The starting design was an antibody Fv whose heavy chain (HC) and light chain (LC) both sat against AcpK, an acyl carrier protein of polyketide biosynthesis from Actinomycetes.

Target sequence: MNEAEIFALIRAQLIEIVPEAADVEITLDHSMRDLGANSIDRMDVVITVQDELGIKVPNAELTRANDLRSLVELFSAHASAHA

Starting design: VH: QVQLVQSGAEVKKPGASVKVSCKASGYTFTKYTINWVRQATGQGLEWMGWISPLIGVTGYAQKFQGRVTMTRNTSISTAYMELSSLRSEDTAVYYCARDGKRGLSDQLPYWGQGTTVTVSS VL: QSVLTQPPSVSAAPGQKVTISCSGSSSNIGLGAVSWYQQLPGTAPKLLIYDNNKRPSGIPDRFSGSKSGTSATLGITGLQTGDEADYYCGTDEYSPTDDMVFGGGTKLTVL

Structure prediction before any mutation:
Amino acid sequence: MNEAEIFALIRAQLIEIVPEAADVEITLDHSMRDLGANSIDRMDVVITVQDELGIKVPNAELTRANDLRSLVELFSAHASAHA
Amino acid sequence: QVQLVQSGAEVKKPGASVKVSCKASGYTFTKYTINWVRQATGQGLEWMGWISPLIGVTGYAQKFQGRVTMTRNTSISTAYMELSSLRSEDTAVYYCARDGKRGLSDQLPYWGQGTTVTVSS
Amino acid sequence: QSVLTQPPSVSAAPGQKVTISCSGSSSNIGLGAVSWYQQLPGTAPKLLIYDNNKRPSGIPDRFSGSKSGTSATLGITGLQTGDEADYYCGTDEYSPTDDMVFGGGTKLTVL
Repeated sequence: MNEAEIFALIRAQLIEIVPEAADVEITLDHSMRDLGANSIDRMDVVITVQDELGIKVPNAELTRANDLRSLVELFSAHASAHA
Repeated sequence: QVQLVQSGAEVKKPGASVKVSCKASGYTFTKYTINWVRQATGQGLEWMGWISPLIGVTGYAQKFQGRVTMTRNTSISTAYMELSSLRSEDTAVYYCARDGKRGLSDQLPYWGQGTTVTVSS
Repeated sequence: QSVLTQPPSVSAAPGQKVTISCSGSSSNIGLGAVSWYQQLPGTAPKLLIYDNNKRPSGIPDRFSGSKSGTSATLGITGLQTGDEADYYCGTDEYSPTDDMVFGGGTKLTVL
């Protein structure tokens, strides 16, 4: 799964949890918090994406991801290493 | 030069409401959340809730559910916190604080100067 | 009572070091990253440490942070009288109702 596909997955999960996020054009410069995701919502998104990719990302790395760009890059790097 | 400038001190009677404003500058207002934190005299920090200015979604601490409303006006880069049914234990300094964009974890790198709200009869 | 437990006070002499503990749970410190805030008398809190052990620009390296399991520690070396302040830990609370939690605060006295 390439970065564009990972971004689409994150976007779909965010809109599922926070339907209001569909009211704006979601970009890589947004964060999950910008888009109305609380702590549990953000955890749900990252767990779902890890499950879909078949990977496990250390929590320390996840807590340092600042925006959707860094989150997508992080997941992509782990997915490539795992494959 | 991120700045959060809050409205001035308020004196209120029990049962009234207060609305505190927080005007942001030095960054794109819709790209970060605003958190509200209060501190009674000689007490610790108490998180009240947050708002996403981009889409207007809020989350409130359970203690304040039903009494707090957080809003924003994106055209003037201003967030608001309104607390109703005030009582003496609501006497505190109220802060707005901007988050630092994180995947899972929050940090609050920028704080307003605080707004003192005094509730007395 | 705070979700995160800190000692109410600590003290040490100028030039010494001190540590401030922050004890939480698996639903907060265990999952999230810890931040520390310094509050000088009459001022707003100031971010001192983020992501457990990182310093924002302008914070001297004599301030340090660490996390182990469900606990975190703020370390301050080379104590100065200007370090007298209240110190708070903070982190995410992964609960349906509360998103962020703070410790009860620790008053540091430099004697």

Every structure and binding effect described here was predicted by computation, not measured. Numbering is sequential along each chain; binder residues carry HC or LC, and unmarked residues are the target's.

HC Trp50, HC Ser52, HC Ile55 and HC Val57, all in CDR-H2, covered the target from Asp34 to Asn38. CDR-H3 formed salt bridges with Arg33 and Arg42 and set HC Leu104 against a largely hydrophobic patch, while CDR-L3 gathered around Ser39.

The first step combined HC S52N with LC D99E and scored far below the start. HC Ser52 had hydrogen-bonded to the Asp34 backbone, and LC Asp99 to both the side chain and backbone of Ser39. Longer side chains may have spoiled these closely spaced bonds, but the variant could not be placed reliably on the target, and neither change was tested alone.

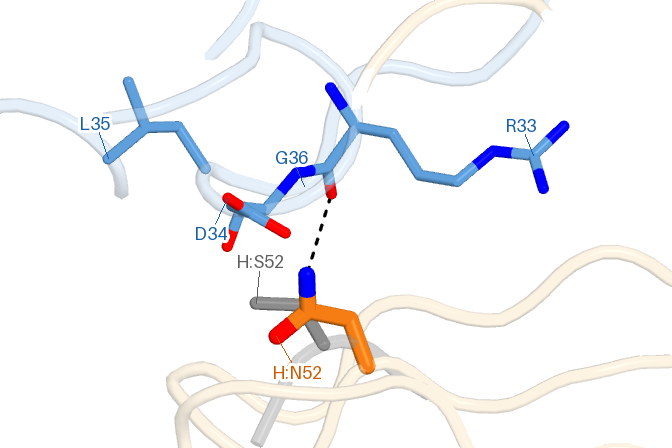
HC S52N near target Arg33, Asp34, Leu35 and Gly36, with the old side chain gray, the new one orange and target residues blue. Each close-up shows one of several predicted models, with close polar atoms joined by dashes; some don't hold up in repeat predictions, and the text doesn't count them.

HC K101P, in CDR-H3, left predicted binding about the same. The lysine had touched Ser31 and hydrogen-bonded to the Asp29 backbone, whereas proline only grazed Asn66. HC Lys31 took over the bond to Asp29, which may have offset the loss.

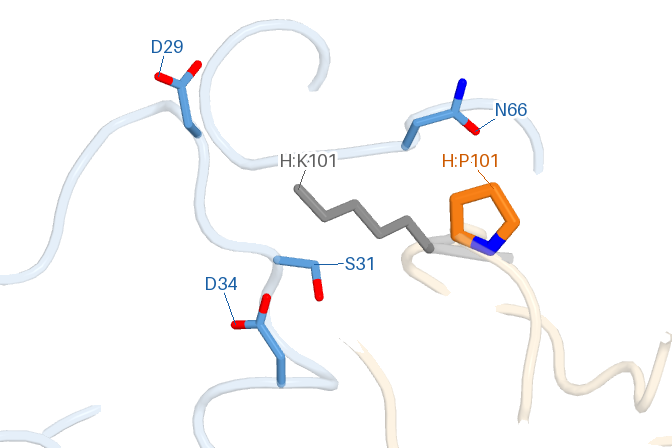
HC K101P with target Asp29, Ser31, Asp34 and Asn66.

LC D92Y, in CDR-L3, was predicted to diminish binding. The aspartate had rested on Ser39 and formed a salt bridge with Arg42. Bulky, neutral tyrosine merely brushed Ser39 and Met43, and the backbone of HC Leu104 also lost its hydrogen bond to Arg42. The acid probably helped hold that arginine between the two chains.

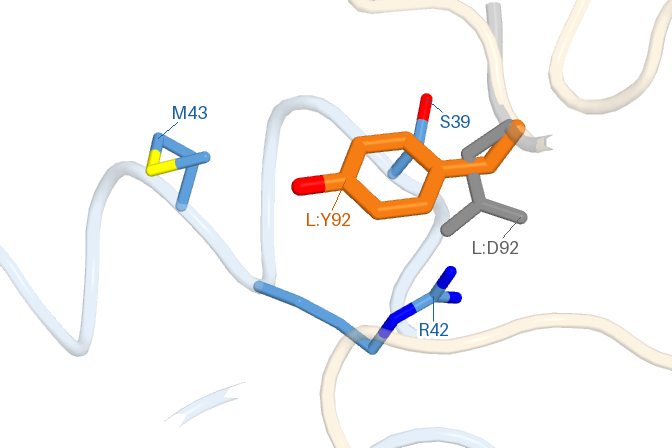
LC D92Y beside target Ser39, Arg42 and Met43.

With LC N53W, in CDR-L2, the design scored level with the start. Neither asparagine nor tryptophan kept a lasting contact with the target, so the large ring apparently found no surface to cover.

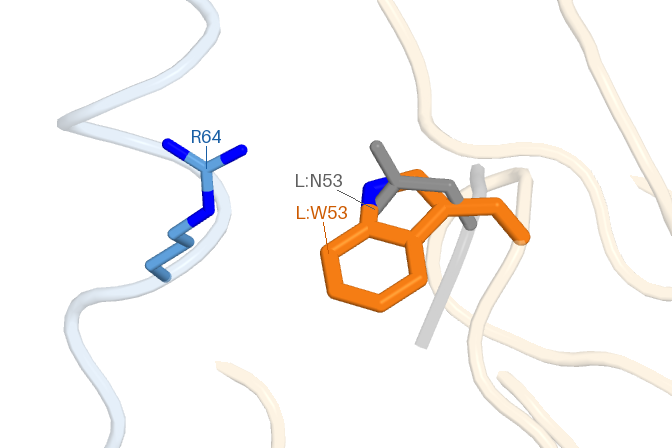
LC N53W and target Arg64.

The next step paired HC K31I with LC D99S and scored below the start. HC Lys31, in CDR-H1, had only skimmed Asp29 and Asp34, while LC Asp99 had been closely bonded to Ser39. That made the shorter, uncharged serine the likelier cause, but the pair was not separated and gave no dependable model of the complex.

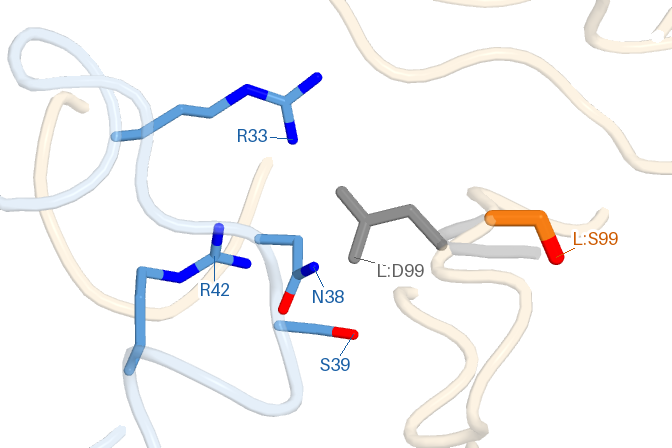
LC D99S with target Arg33, Asn38, Ser39 and Arg42.

HC S105G made little predicted difference. This CDR-H3 serine had leaned on Thr63, and glycine hardly reached it, suggesting that the small side chain had contributed little.

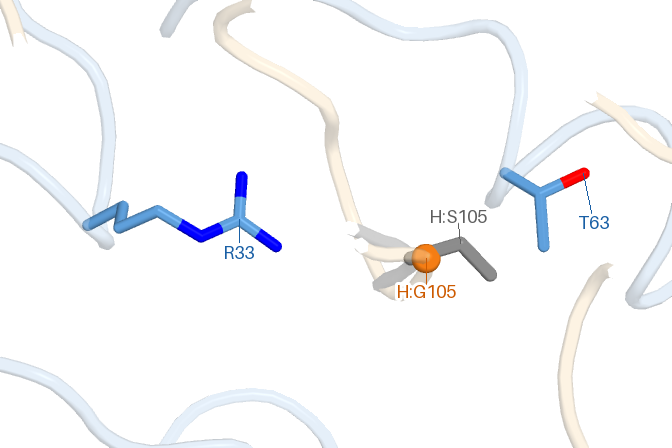
HC S105G near target Arg33 and Thr63.

Together, HC T33I and HC I55L scored about the same as the start. In CDR-H1, isoleucine lay against Arg33 as threonine had. In CDR-H2, leucine kept the contacts with Glu20, Val24 and Leu35 and added Ala21. Meanwhile HC Trp50 lost touch with Ala37 and HC Asp106 lost its salt bridge to Arg42, so gains and losses either balanced or mattered little.

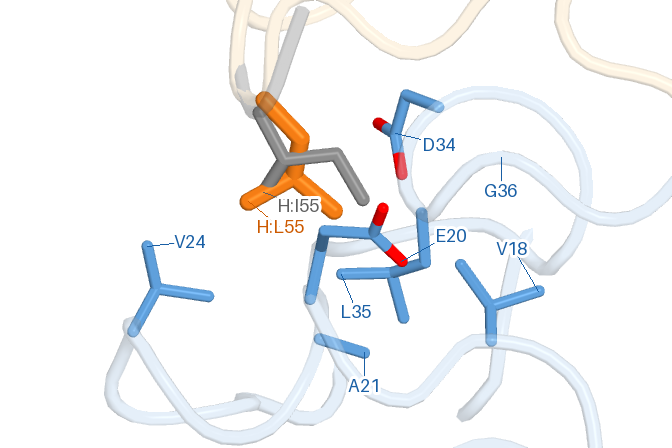
HC I55L among target Glu20, Ala21, Val24 and Leu35.

Predicted binding held steady with LC S95D. The serine had lain at the edge of CDR-L3, just reaching Ile40, and aspartate made no persistent contact. A new hydrogen bond from the LC Glu93 backbone to Ser39 brought no evident benefit.

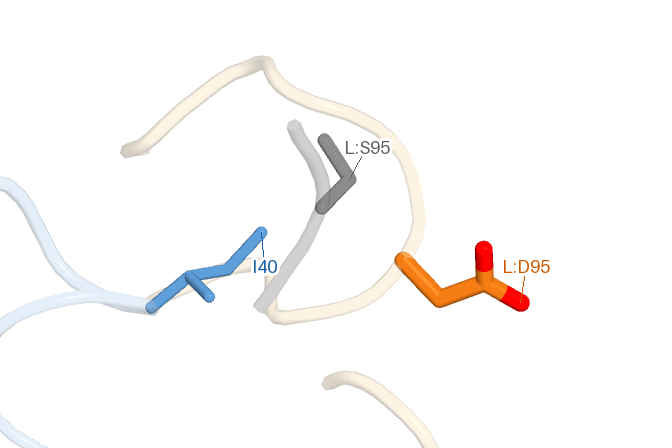
LC S95D and target Ile40.

HC L104V with LC D99T was predicted to diminish binding greatly. The leucine had nestled among Arg42, Met43, Val46, Leu62 and Thr63, and the aspartate had held Ser39. Valine has less reach than leucine, and threonine lacks a carboxylate, so either could have been responsible. No trustworthy placement emerged to show their new contacts.

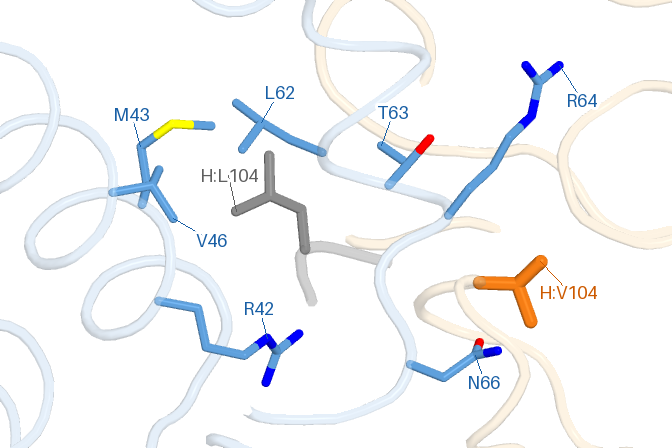
HC L104V, laid onto the earlier design's pose, with target Arg42, Met43, Val46, Leu62 and Thr63.

A step joining HC R102G to LC A33R scored on a par with the start. In CDR-H3, both arginine and glycine made only glancing contacts, including Ala65 and Asn66. In CDR-L1, the new arginine touched Thr63 as alanine had, but brought a positive charge near Arg64, at no clear net cost to the pair.

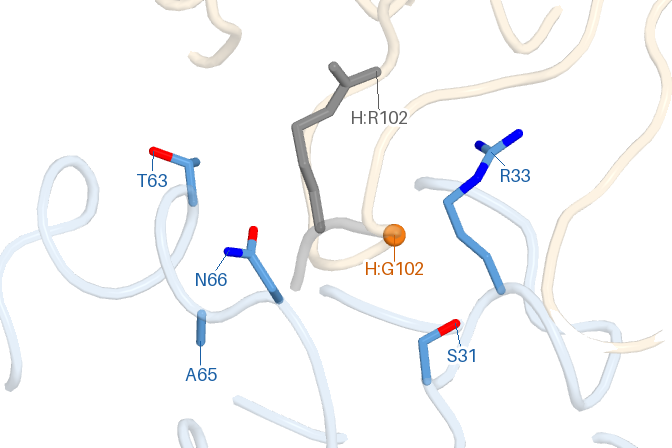
HC R102G with target Ser31, Arg33, Thr63, Ala65 and Asn66.

HC G103I with LC D99G left predicted binding essentially unchanged. Isoleucine kept the glycine's backbone hydrogen bonds to Arg42 and Ala65 and added packing that reached Met32 and Leu71, although HC Leu104 lost its contacts with Arg42 and Val46. LC Gly99 gave up the bonds to Ser39, while HC Arg102 engaged Arg64 and LC Asp92 bridged to Arg33. LC Asp99 was thus dispensable in this combination, perhaps because the new contacts compensated. The start remained the best design so far.

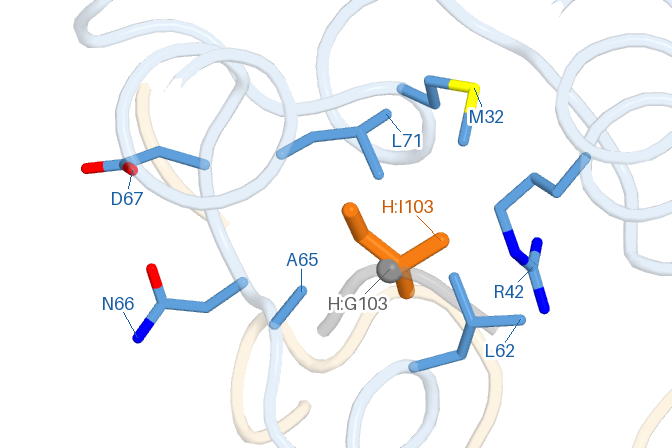
HC G103I among target Met32, Arg42, Ala65, Asn66 and Leu71.

HC D106T, in CDR-H3, scored far above the start and was carried forward. The aspartate had formed salt bridges with Arg33 and Arg42; threonine instead hydrogen-bonded to Arg33 and packed against it. Burying a carboxylate means stripping away tightly held water, and these arginines already had acidic partners in HC Asp99 and LC Asp92. A neutral side chain offering a hydroxyl and a methyl group plausibly fitted at lower cost.

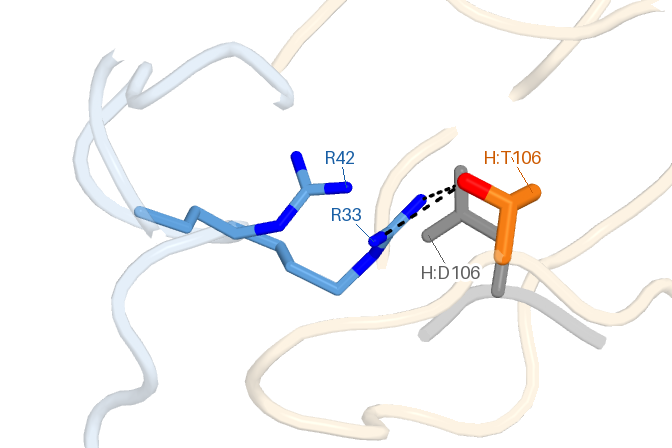
HC D106T beside target Arg33 and Arg42.

On that background, HC I55V with HC K101P was predicted to boost binding, and both changes were kept. Valine retained Val24 and Leu35 but, in this model, not Glu20. Proline again gave up Ser31 and left the Asp29 bond to HC Lys31. HC Leu104 traded packing on Arg42 for Met32, and LC Asp99 packed less on Ser39. Since proline alone had been neutral in the starting design, the gain could have come from valine, the pairing or the new background; the contacts did not settle it.

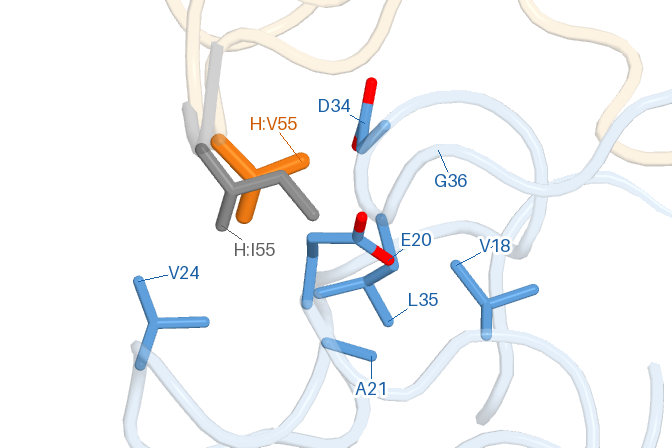
HC I55V among target Glu20, Ala21, Val24 and Leu35.

HC T30K combined with HC L54Y scored far below the best design so far. HC Thr30 had scarcely met Asp34, and lysine found no stable partner. In CDR-H2, HC Leu54 had lain on Val24, His30 and Asp34; tyrosine exchanged Asp34 for Leu35 and hydrogen-bonded to the Glu25 backbone. Farther off, packing was rearranged, HC Arg102 lost its bond to the Arg64 backbone, and HC Gly103 lost its bond to Asn66. The larger ring may have shifted how the binder sat, though its effect was not isolated.

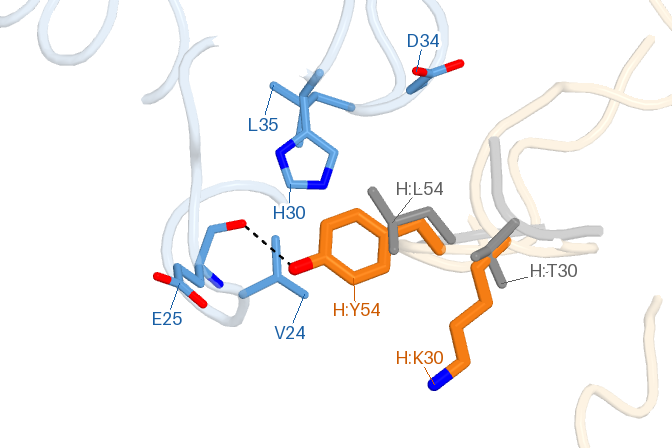
HC L54Y and HC T30K with target Val24, Glu25, His30, Asp34 and Leu35.

LC K54E, in CDR-L2, was predicted to boost binding and became part of the best design so far. Lysine had held a positive charge close to Arg64, whereas glutamate formed a salt bridge with it. LC Asn53 and the backbone of LC Asp51 also gained hydrogen bonds to Arg64. Turning repulsion into attraction apparently let the loop settle around the arginine.

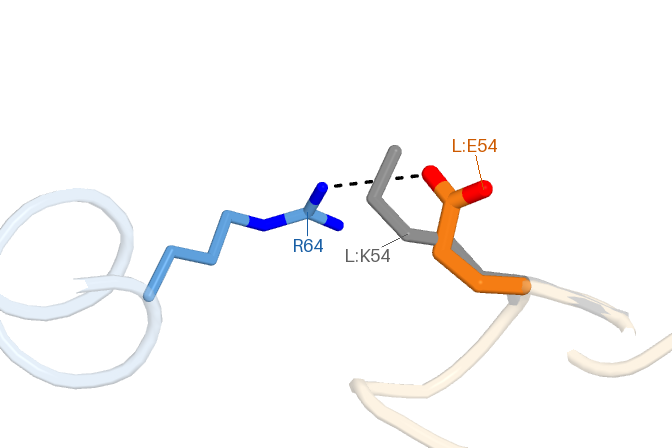
LC K54E beside target Arg64.

LC D51G scored about even with that design and was not kept. The aspartate had packed against Arg64 and bonded to it through its backbone. Glycine did neither, and LC Asn53 and LC Glu54 also let go of the arginine. New packing by HC Leu104 on Arg42 and Val46, and by LC Ala33 on Thr63, may have made up the difference.

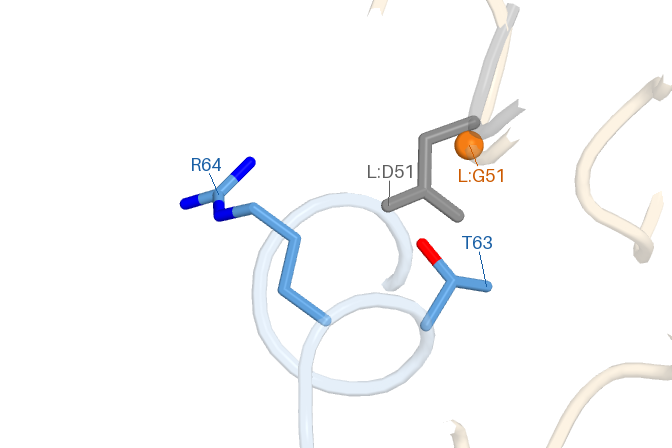
LC D51G near target Thr63 and Arg64.

HC Y32K, in CDR-H1, had no appreciable effect on predicted binding and was not carried forward. Lysine, like tyrosine, only grazed Asp34, despite its complementary charge. HC Lys31 lost its salt bridge to Asp34, and HC Thr33 swapped its contacts with the Arg33 side chain for a bond to that residue's backbone.

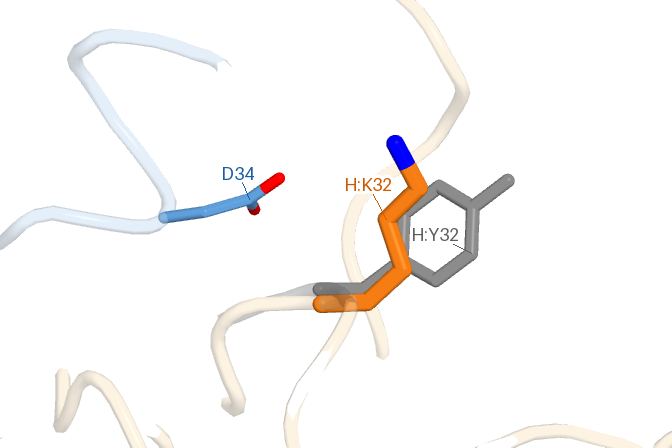
HC Y32K and target Asp34.

The best design overall carried HC I55V, HC K101P, HC D106T and LC K54E. It scored far above the start, and its interface was predicted with confidence.

Final design: VH: QVQLVQSGAEVKKPGASVKVSCKASGYTFTKYTINWVRQATGQGLEWMGWISPLVGVTGYAQKFQGRVTMTRNTSISTAYMELSSLRSEDTAVYYCARDGPRGLSTQLPYWGQGTTVTVSS VL: QSVLTQPPSVSAAPGQKVTISCSGSSSNIGLGAVSWYQQLPGTAPKLLIYDNNERPSGIPDRFSGSKSGTSATLGITGLQTGDEADYYCGTDEYSPTDDMVFGGGTKLTVL

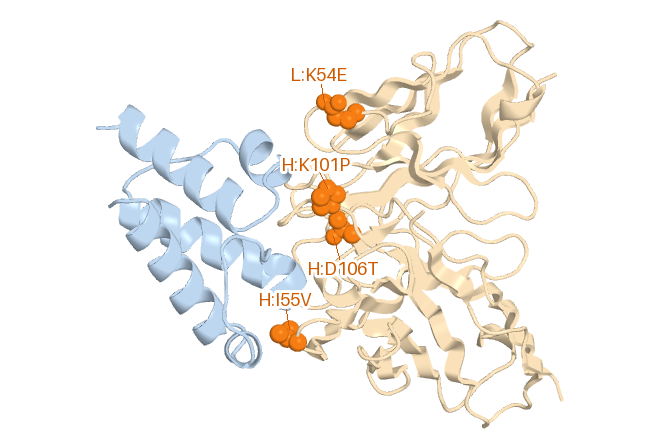
The whole final complex, with the target pale blue, the binder pale orange and the side chains that differ from the start as orange spheres.

Against this target, the predictions favored a suitable partner for each interface arginine: HC Asp99 and a small, neutral HC Thr106 for Arg33, LC Asp92 for Arg42, and an acid at LC position 54 for Arg64. Hydrophobic packing came from HC Trp50, HC Leu54, HC Val55 and HC Val57 around Val24 and the stretch from Asp34 to Asn38, and from HC Leu104 against Met32 and Leu62. Short polar side chains, HC Ser52 and LC Asp99, supplied hydrogen bonds to Asp34 and Ser39, while the HC Gly103 backbone paired with Ala65 and Asn66.

The predictions disfavored an acid at HC position 106, lysine at LC position 54 and tyrosine in place of LC Asp92. Less certainly, because the changes came in pairs, they argued against enlarging HC Ser52 or HC Leu54, shortening HC Leu104, or replacing LC Asp99 without compensating contacts elsewhere.